Changing a helical minibinder against lactoylglutathione lyase

The target was lactoylglutathione lyase (glyoxalase I) from Actinomycetes, and the sequence used may be one domain of the protein.

Target sequence: MKLAHAPMTQLAWVVEDIEMAEKELATGLAGVRWTRLESVHFGPEGSTYRGAPADFVAHISLGYVGELQLELIQPVRGESIYSEFLFEHGPGLHHACWEVDDIATALGDLTPVQAGSMAGGDLEFAYVDLGLPGIPLAEFVRVGPGMRAFFNSLKETS

Starting binder, 76 residues: MSKKEKIKEEIEKLSKEIRKLLPELKDKINELIEVMDDGDDDEDDDEEEQIAKEIETIVTEINNNMKKVIKLEKQS

This is the structural model for those sequences.
């Protein structure tokens, strides 16, 4: 598995209460502004979870420290890698994310534990276990032009 | 300094530490990936193990500081 030239762009946490996490981290991280995506649905048409069609909902918040995106994820309903993590470990650092040009190429022979797309394919993602110490999962993401513009707009407010 | 002011000051200290540790974690993850990409079993195994221990330490410190911040907020 080779990630030497892909930028690592995000660190993400799974949390129990996203509103509380936003308040506590906004206070402590001085200048981080969270943008909330409420009740994001990852449905069976576009997403998979452990080899089966996915059907889960999560609240997602995005913020920035410099160029590094921070993500908070609260599982709301349905089975997902986020609900598994929360059940098994409680809240904590869940994954690191790399932007790649092509998900299939980045995966190679790896089978993702969760994968899918959003915004009509303008965002694609796949999660794999890379054996990183202290970081349960790695995420590969392909960011299309619409999602790029959205992320850039979030950086302007950080 | 009141107890409430001390709690707020501690939250700010812990959160600044988290903010400092984030780029360090990113750098160490990238360092590990570069060593793994070089792909030889000799010196790389020892180097990979040392970098992995450093990553685990940073992740633990970030997680512990976040838990402390959350707990202190509930006290205030």
């Amino acid at each position: 598995m080779k990630l030497a030239h892909a930028p690592m762009t995000q660190l993400a946490w799974v949390v129990e209460d996203i509103e509380m996490a936003e308040k506590e981290l906004a206070t402590g991280l001085a200048g981080v502004r969270w943008t909330r995506l409420e009740s994001v649905h990852f449905g069976p048409e576009g997403s998979t979870y452990r080899g089966a069609p996915a059907d889960f909902v999560a609240h997602i918040s995005l913020g920035y420290v410099g160029e590094l995106q921070l993500e908070l994820i609260q599982p709301v309903r349905g089975e997902s890698i986020y609900s598994e993590f929360l059940f098994e470990h409680g809240p904590g650092l869940h994954h690191a994310c790399w932007e790649v040009d092509d998900i299939a190429t980045a995966l190679g022979d790896l089978t993702p534990v969760q994968a899918g797309s959003m915004a009509g394919g303008d965002l694609e993602f796949a999660y794999v276990d890379l054996g990183l110490p202290g970081i349960p999962l790695a995420e590969f993401v392909r960011v299309g032009p619409g999602m790029r513009a959205f992320f850039n707009s979030l950086k302007e407010t950080s | 300094m009141s107890k409430k002011e001390k709690i707020k000051e501690e939250i700010e200290k812990l959160s600044k530490e988290i903010r400092k540790l984030l780029p360090e974690l990113k750098d160490k993850i990238n360092e590990l990936i570069e060593v793994m990409d070089d792909g030889d079993d000799d010196e790389d195994d020892d180097e990979e193990e040392q970098i992995a221990k450093e990553i685990e330490t940073i992740v633990t410190e970030i997680n512990n500081n976040m838990k402390k911040v959350i707990k202190l907020e509930k006290q205030s």

The target's site combined strand residues (including L11, W13, V65, L70, L93 and W98), a helix end (T27 to L29) and loops, notably M1 to M8 and L130 to I135. The binder lay against it with two helices. All structures here were computed, as was every verdict on whether binding rose, fell or held, and nothing was measured. Each step made two replacements in the binder and was compared with the running best, initially the starting design.

Step 1. Following L25→Y and I33→Y, the complex showed impaired predicted binding, and the pair was dropped. Binder L25 had rested on target L11, and binder I33 on target L3 and W98. The variant could not be placed reliably, so its contacts were unknown. Tyrosine may have been too bulky at one or both of these aliphatic contacts.

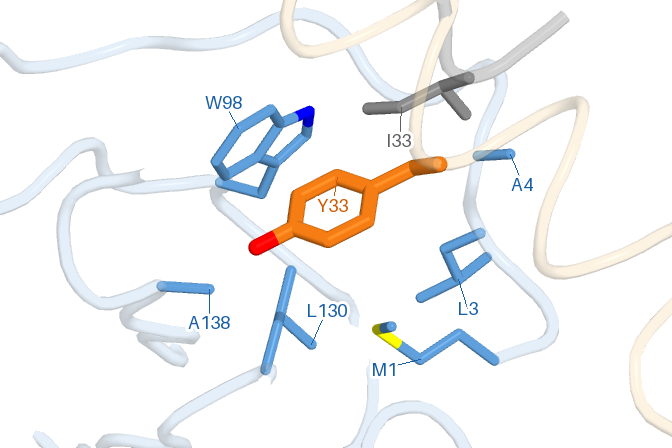
I33→Y near target L3, W98 and L130, with the old side chain gray, the new one orange and target residues blue. Dashes in these pictures mark polar contacts in a single prediction; the text goes by what most predictions agree on, which may be fewer bonds.

Step 2. Swapping in S15→L and E56→D left a weaker predicted binder, which was set aside. Binder S15 had sat against target G28, and binder E56 against target P133. No dependable pose emerged. Glycine lets a partner come very close to the backbone, so leucine may not have fitted where serine had, though the shorter acid at 56 could also have contributed.

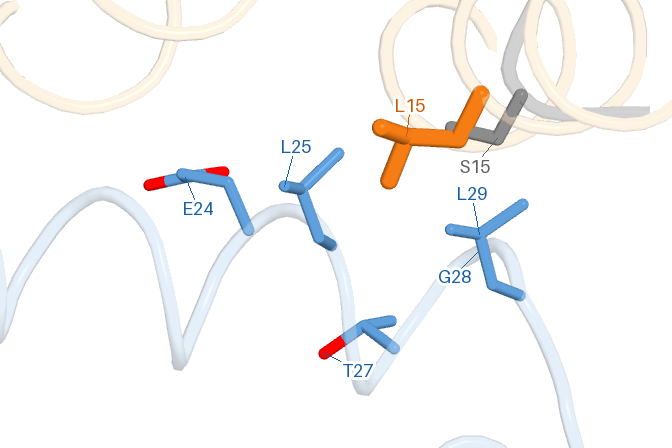
S15→L beside target T27, G28 and L29.

Step 3. Taken together, R19→F and L22→E appeared to disfavor binding strongly in the model, and neither was kept. Binder R19 had hydrogen-bonded to the backbone of target L29 and leaned on target L29 and V65, while binder L22 had covered target W13 and L70. The new binding mode was uncertain. Phenylalanine has no side-chain donor, and glutamate would bring a charge onto a greasy patch, so either could have been costly.

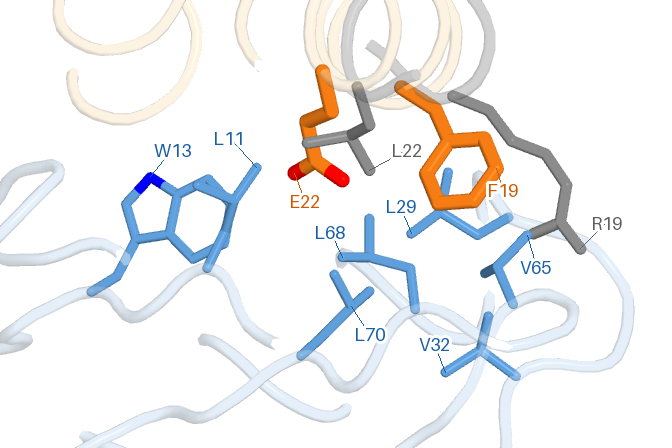
L22→E and R19→F among target W13, L29, V65 and L70.

Step 4. Following L25→Q and L32→F, predicted binding was impaired, and the starting design remained the running best. The binder's two leucines had contacted target L11 and P133, respectively. With no trustworthy pose, I could only infer that a polar amide was a poor partner for target L11. The phenylalanine's share was unresolved.

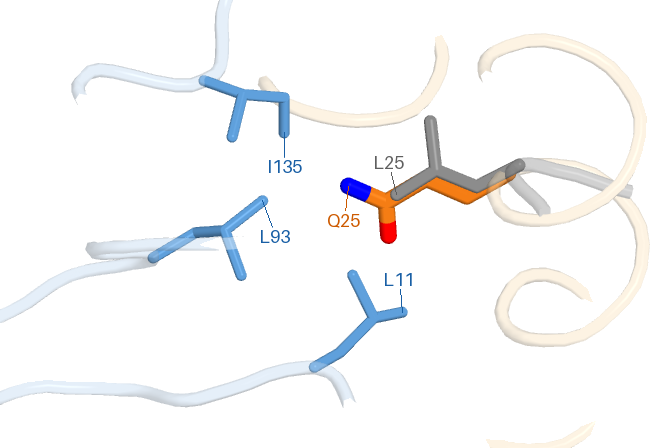
L25→Q near target L11, L93 and I135.

Step 5. Swapping in L22→K and V69→R made a far weaker predicted binder, and both were discarded. Binder L22 had lain on target W13 and L70, and binder V69 beside target E24. Arginine might seem a natural partner for that glutamate, but the model settled on no clear arrangement. Both charges tried at 22 had now accompanied large losses, suggesting a cost for burying charge there, although neither was tested alone.

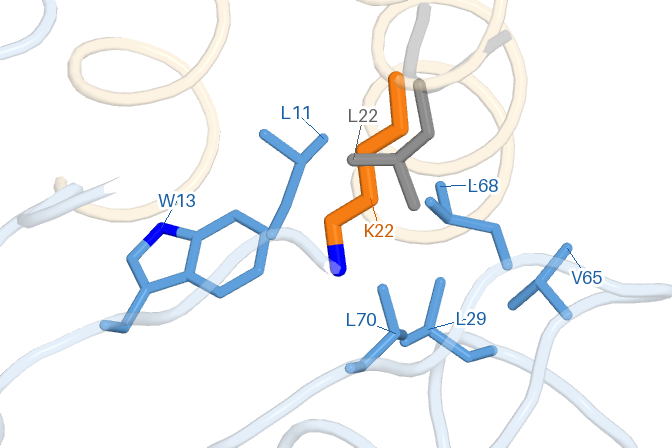
L22→K, laid onto the earlier design's pose, near target W13, L29 and L70.

Step 6. As a pair, N63→D and E73→A appeared binding-neutral in the prediction, so the running best stood. Binder N63 had hydrogen-bonded to the backbone of target L93, whereas aspartate only grazed target W13 and L93. Alanine at binder 73 kept just a trace of the contact with target E24. Neither original interaction seemed essential.

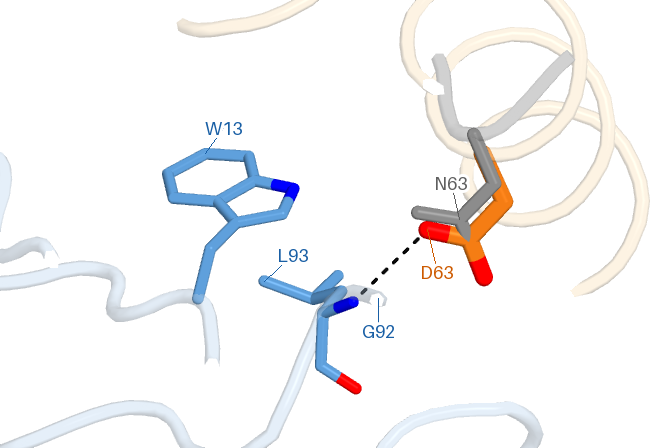
N63→D beside target W13, G92 and L93.

Step 7. Following N30→D and E34→L, the complex showed improved predicted binding, and this became the running best. On the binder's first helix, E34 had made no consistent contact, but leucine reached target A4. Binder N30 had brushed target M8 and W98, and aspartate brushed only M8. Binder K26 lost its hydrogen bond to the backbone of target M8. The added nonpolar contact was a plausible source of the gain, but the two replacements were not separated.

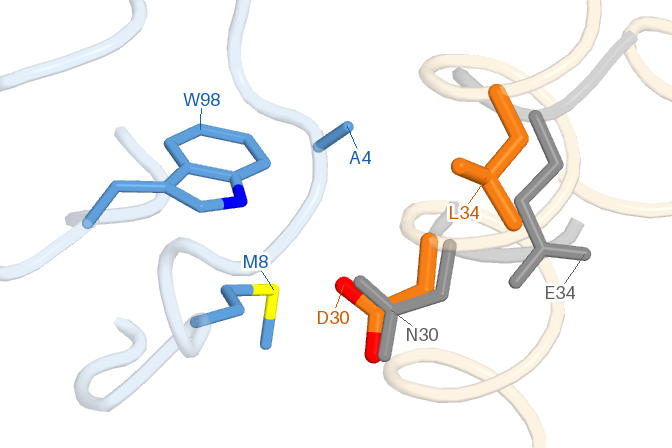
N30→D and E34→L with target A4, M8 and W98.

Step 8. Swapping in S15→V and I29→Q left a much weaker predicted binder, so the step 7 design stayed. Binder S15 had touched target G28 and hydrogen-bonded to its backbone, and binder I29 had nestled among target M8, W98 and I135. The variant had no reliable placement. Branched valine may have crowded the glycine, while glutamine would have put a polar group into a hydrophobic cluster.

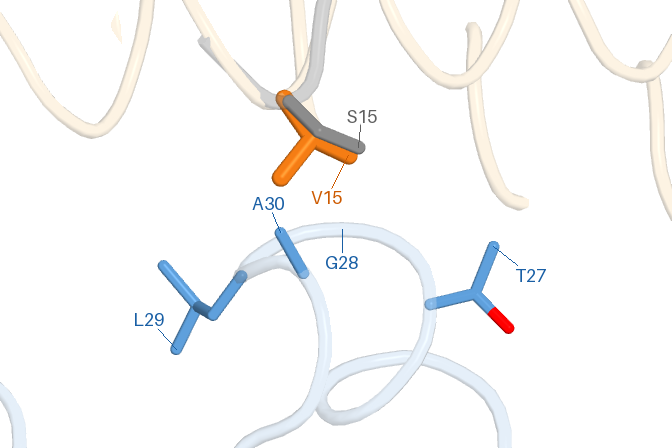
S15→V, laid onto the earlier design's pose, beside target G28, L29 and A30.

Step 9. Together, L32→H and D37→G appeared to leave computed binding about where it was, and they were not adopted. Histidine at binder 32 lay on target P133 as leucine had. Glycine gave up binder D37's contact with target K2 and its hydrogen bond to the backbone of target A4. Meanwhile, binder D30 gained a hydrogen bond to the backbone of target M8, which may have offset the loss.

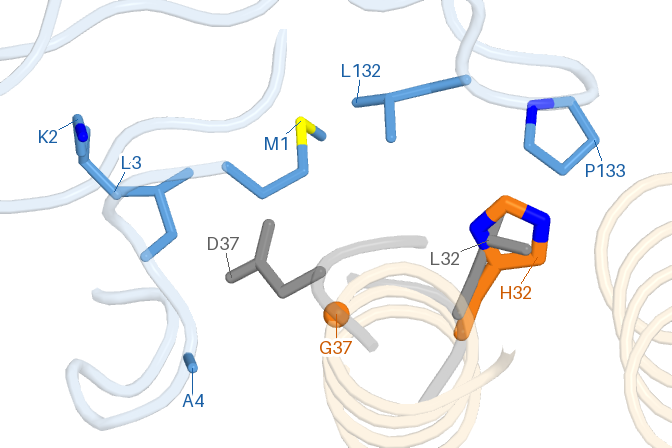
D37→G and L32→H with target K2, A4, L132 and P133.

Step 10. Following I29→L and D37→Q, predicted binding improved greatly, giving a new running best. Leucine at binder 29 kept target M8, W98 and I135 and added target L132. Glutamine at binder 37 traded target K2 and A4 for M1 and L3, hydrogen-bonding to the L3 backbone. Binder D30 also engaged, touching target P7 and forming hydrogen bonds to the target's M8 backbone and W98. A differently branched side chain and a longer, neutral one probably seated this end of the helix better, though their separate effects were unknown.

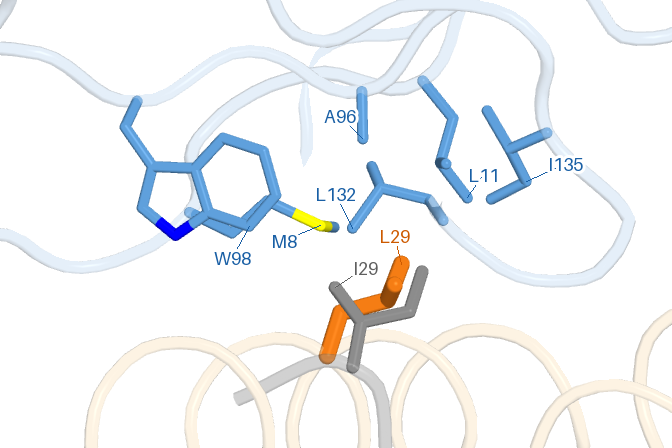
I29→L surrounded by target M8, W98, L132 and I135.

Step 11. Swapping in R19→Q and E56→D left a roughly equal predicted binder, and the running best was unchanged. Glutamine lost binder R19's hydrogen bond to the backbone of target L29 but lay along target L29, A30 and V65. Aspartate at binder 56 only skimmed target P133 and G134, and binder L32 slipped off P133. That E56→D was tolerated here hinted that S15→L had been the trouble in step 2, albeit in a different background.

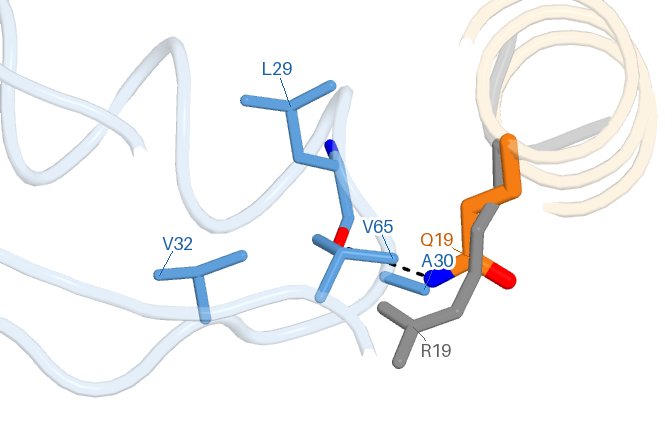
R19→Q near target L29, A30 and V65.

Step 12. Taken together, I33→V and I70→V appeared binding-neutral in the model and were not carried forward. Valine at binder 33 still met target L3 and W98 and also touched M1, while valine at binder 70 still met target E24. Each replacement removed one carbon but preserved the branched, nonpolar character, which was apparently enough.

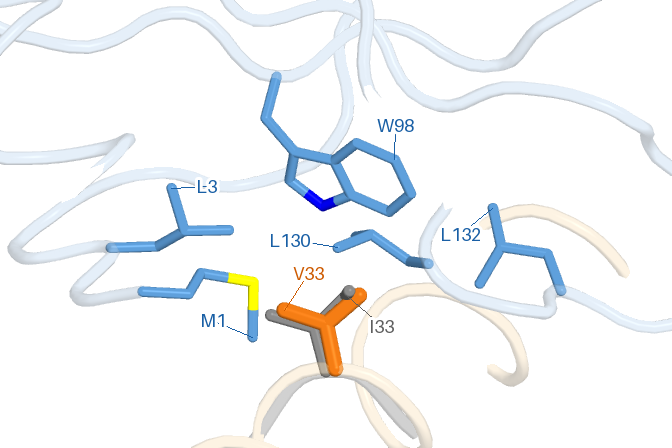
I33→V with target M1, L3 and W98.

Step 13. Following L32→Y and M66→L, the complex showed better predicted binding and took over as the running best. Tyrosine at binder 32 spanned target L132 and P133, where leucine had reached only P133, a reasonable fit since aromatic rings often stack on proline. On the second helix, binder M66 had touched target L25, and leucine added target W13 and G28. Binder S15 gained a hydrogen bond to the target G28 backbone, while binder L29 lost target L132. Broader coverage at either position could have explained the gain.

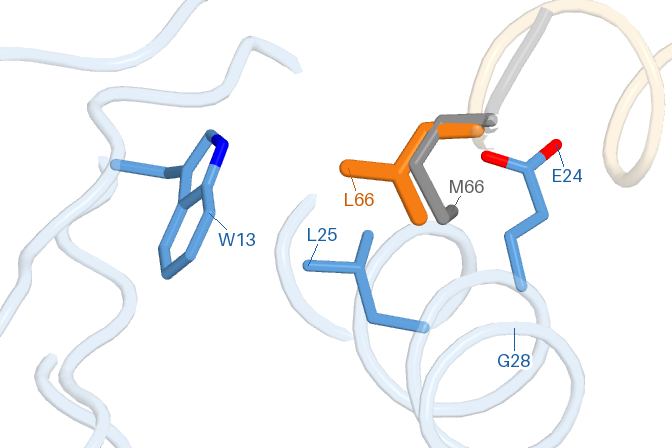
M66→L near target W13, L25 and G28.

Step 14. Swapping in I18→T and I70→A made a stronger predicted binder, and both were carried forward. Threonine at binder 18 kept the contact with target L29, while alanine at binder 70 no longer held target E24. Elsewhere, binder R19 gained a hydrogen bond to the target G31 backbone and binder L22 reached target L29, although binder S15 lost its bond to target G28. The replaced residues' own contacts did not explain the gain. Smaller side chains may have let the helices settle differently.

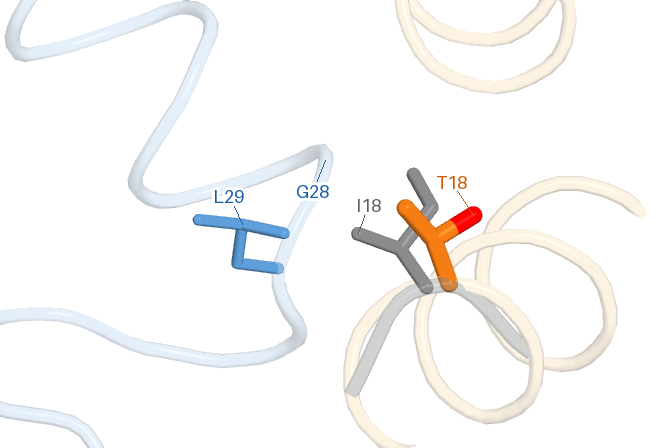
I18→T against target G28 and L29.

Step 15. In combination, R19→L and L25→V appeared to disfavor binding in the prediction and were dropped. Leucine at binder 19 touched target L29, A30 and V65 but could not make arginine's hydrogen bonds to the target L29 and G31 backbone. Valine at binder 25 hardly reached target L11. New backbone hydrogen bonds from binder S15 to target G28 and A30 evidently did not compensate. Since glutamine had been tolerated at 19, the shortened side chain at 25 was a serious suspect too.

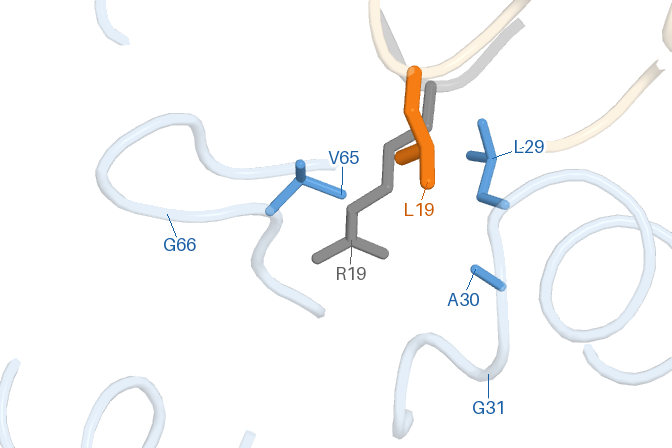
R19→L beside target L29, A30, G31 and V65.

Step 16. Following T18→Q and Y32→I, predicted binding was impaired, so the step 14 design stayed. Glutamine at binder 18 touched target G28 as well as L29, but neighboring binder R19 lost both backbone hydrogen bonds and its contact with target L29. Isoleucine at binder 32 kept target P133 and lost L132. Either the disturbed arginine or the reduced cover on that loop could have been responsible.

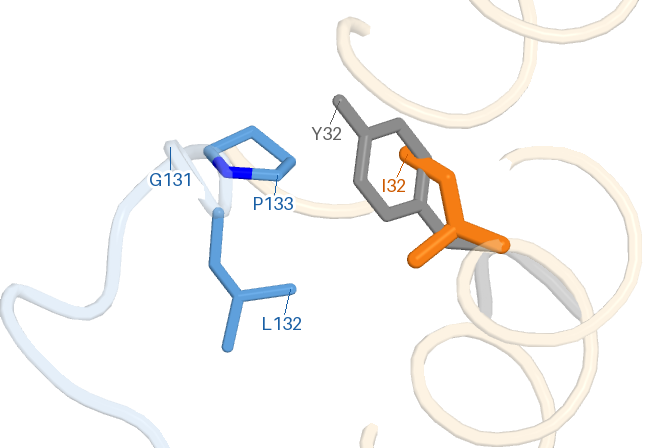
Y32→I next to target G131, L132 and P133.

Step 17. Swapping in S15→A and P23→L left a predicted binder about as good as the running best, and they were not kept. Alanine at binder 15 retained target G28 and A30 and added L29. Binder P23 had made no lasting contact, and leucine merely brushed target V65 and L68. Binder L22 exchanged target V65 for W13, and binder L66 lost target L29. Small size seemed to matter more at 15 than the hydroxyl.

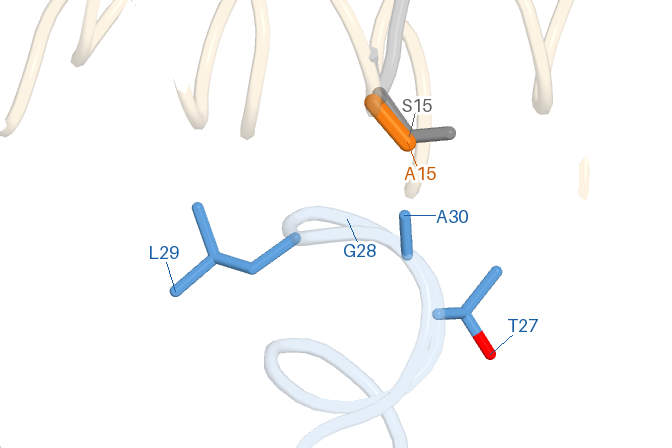
S15→A with target G28, L29 and A30.

Step 18. Taken as a pair, S15→A and I55→A appeared binding-neutral in the model, leaving the running best in place. Alanine at binder 15 again met target G28 and A30, and alanine at binder 55 still touched target P133. Binder L29 shifted from target I135 to P133, and binder Y32 gained a hydrogen bond to the target G131 backbone. These neighbors may have made up for the missing bulk.

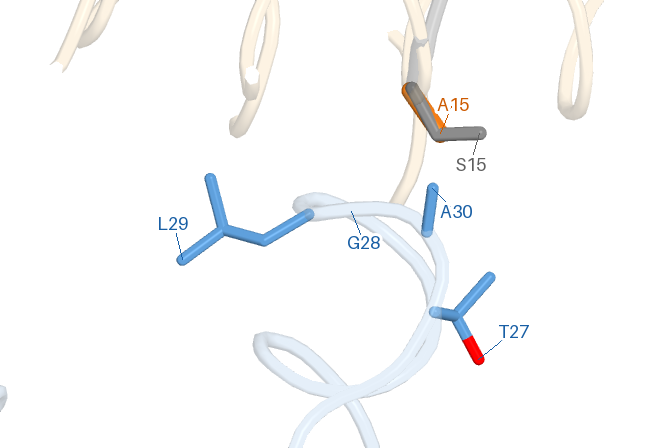
S15→A alongside target T27, G28 and A30.

The best design overall came from step 14. It had a confidently modelled interface and was predicted to bind far better than the start, carrying I18→T, I29→L, N30→D, L32→Y, E34→L, D37→Q, M66→L and I70→A.

Final binder: MSKKEKIKEEIEKLSKETRKLLPELKDKLDEYILVMQDGDDDEDDDEEEQIAKEIETIVTEINNNLKKVAKLEKQS

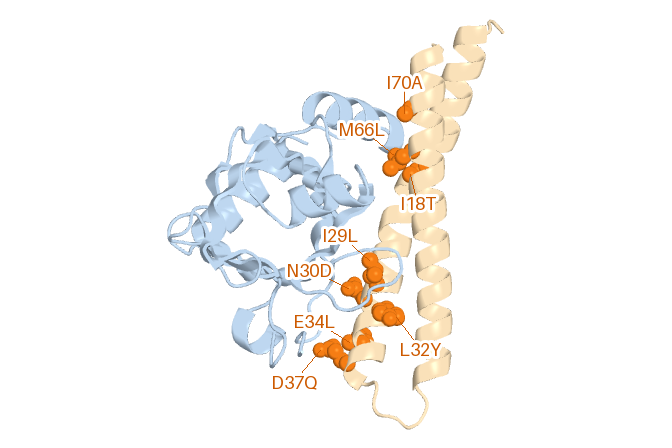
The final complex, with the target pale blue, the binder pale orange and side chains that differ from the start as orange spheres.

Since all replacements came in pairs, the advice for each position is an inference. The predictions favored an aliphatic stripe along the binder's first helix: L22 on target L29, V65 and L70, L25 on target L11, L29 among target M8, W98 and I135, and isoleucine or valine at 33 on target L3 and W98. They also favored tyrosine at binder 32 over target L132 and P133, and leucine at binder 66 by target G28 and L29.

Around that core, the predictions favored polar side chains that could reach the target's backbone: binder R19 to target L29 and G31 (though glutamine was tolerated), binder D30 to target M8 as well as to W98, and binder Q37 to target L3. Small residues suited binder 15, where serine or alanine faced target G28, and the best design also had small ones at 18 and 70. Binder 55, 56, 63 and 73 were more forgiving.

The things to avoid, by these predictions, were charge at binder 22, a polar amide at binder 29, valine or leucine at binder 15, and moving away from leucine at binder 25, where larger, smaller and polar replacements all accompanied losses.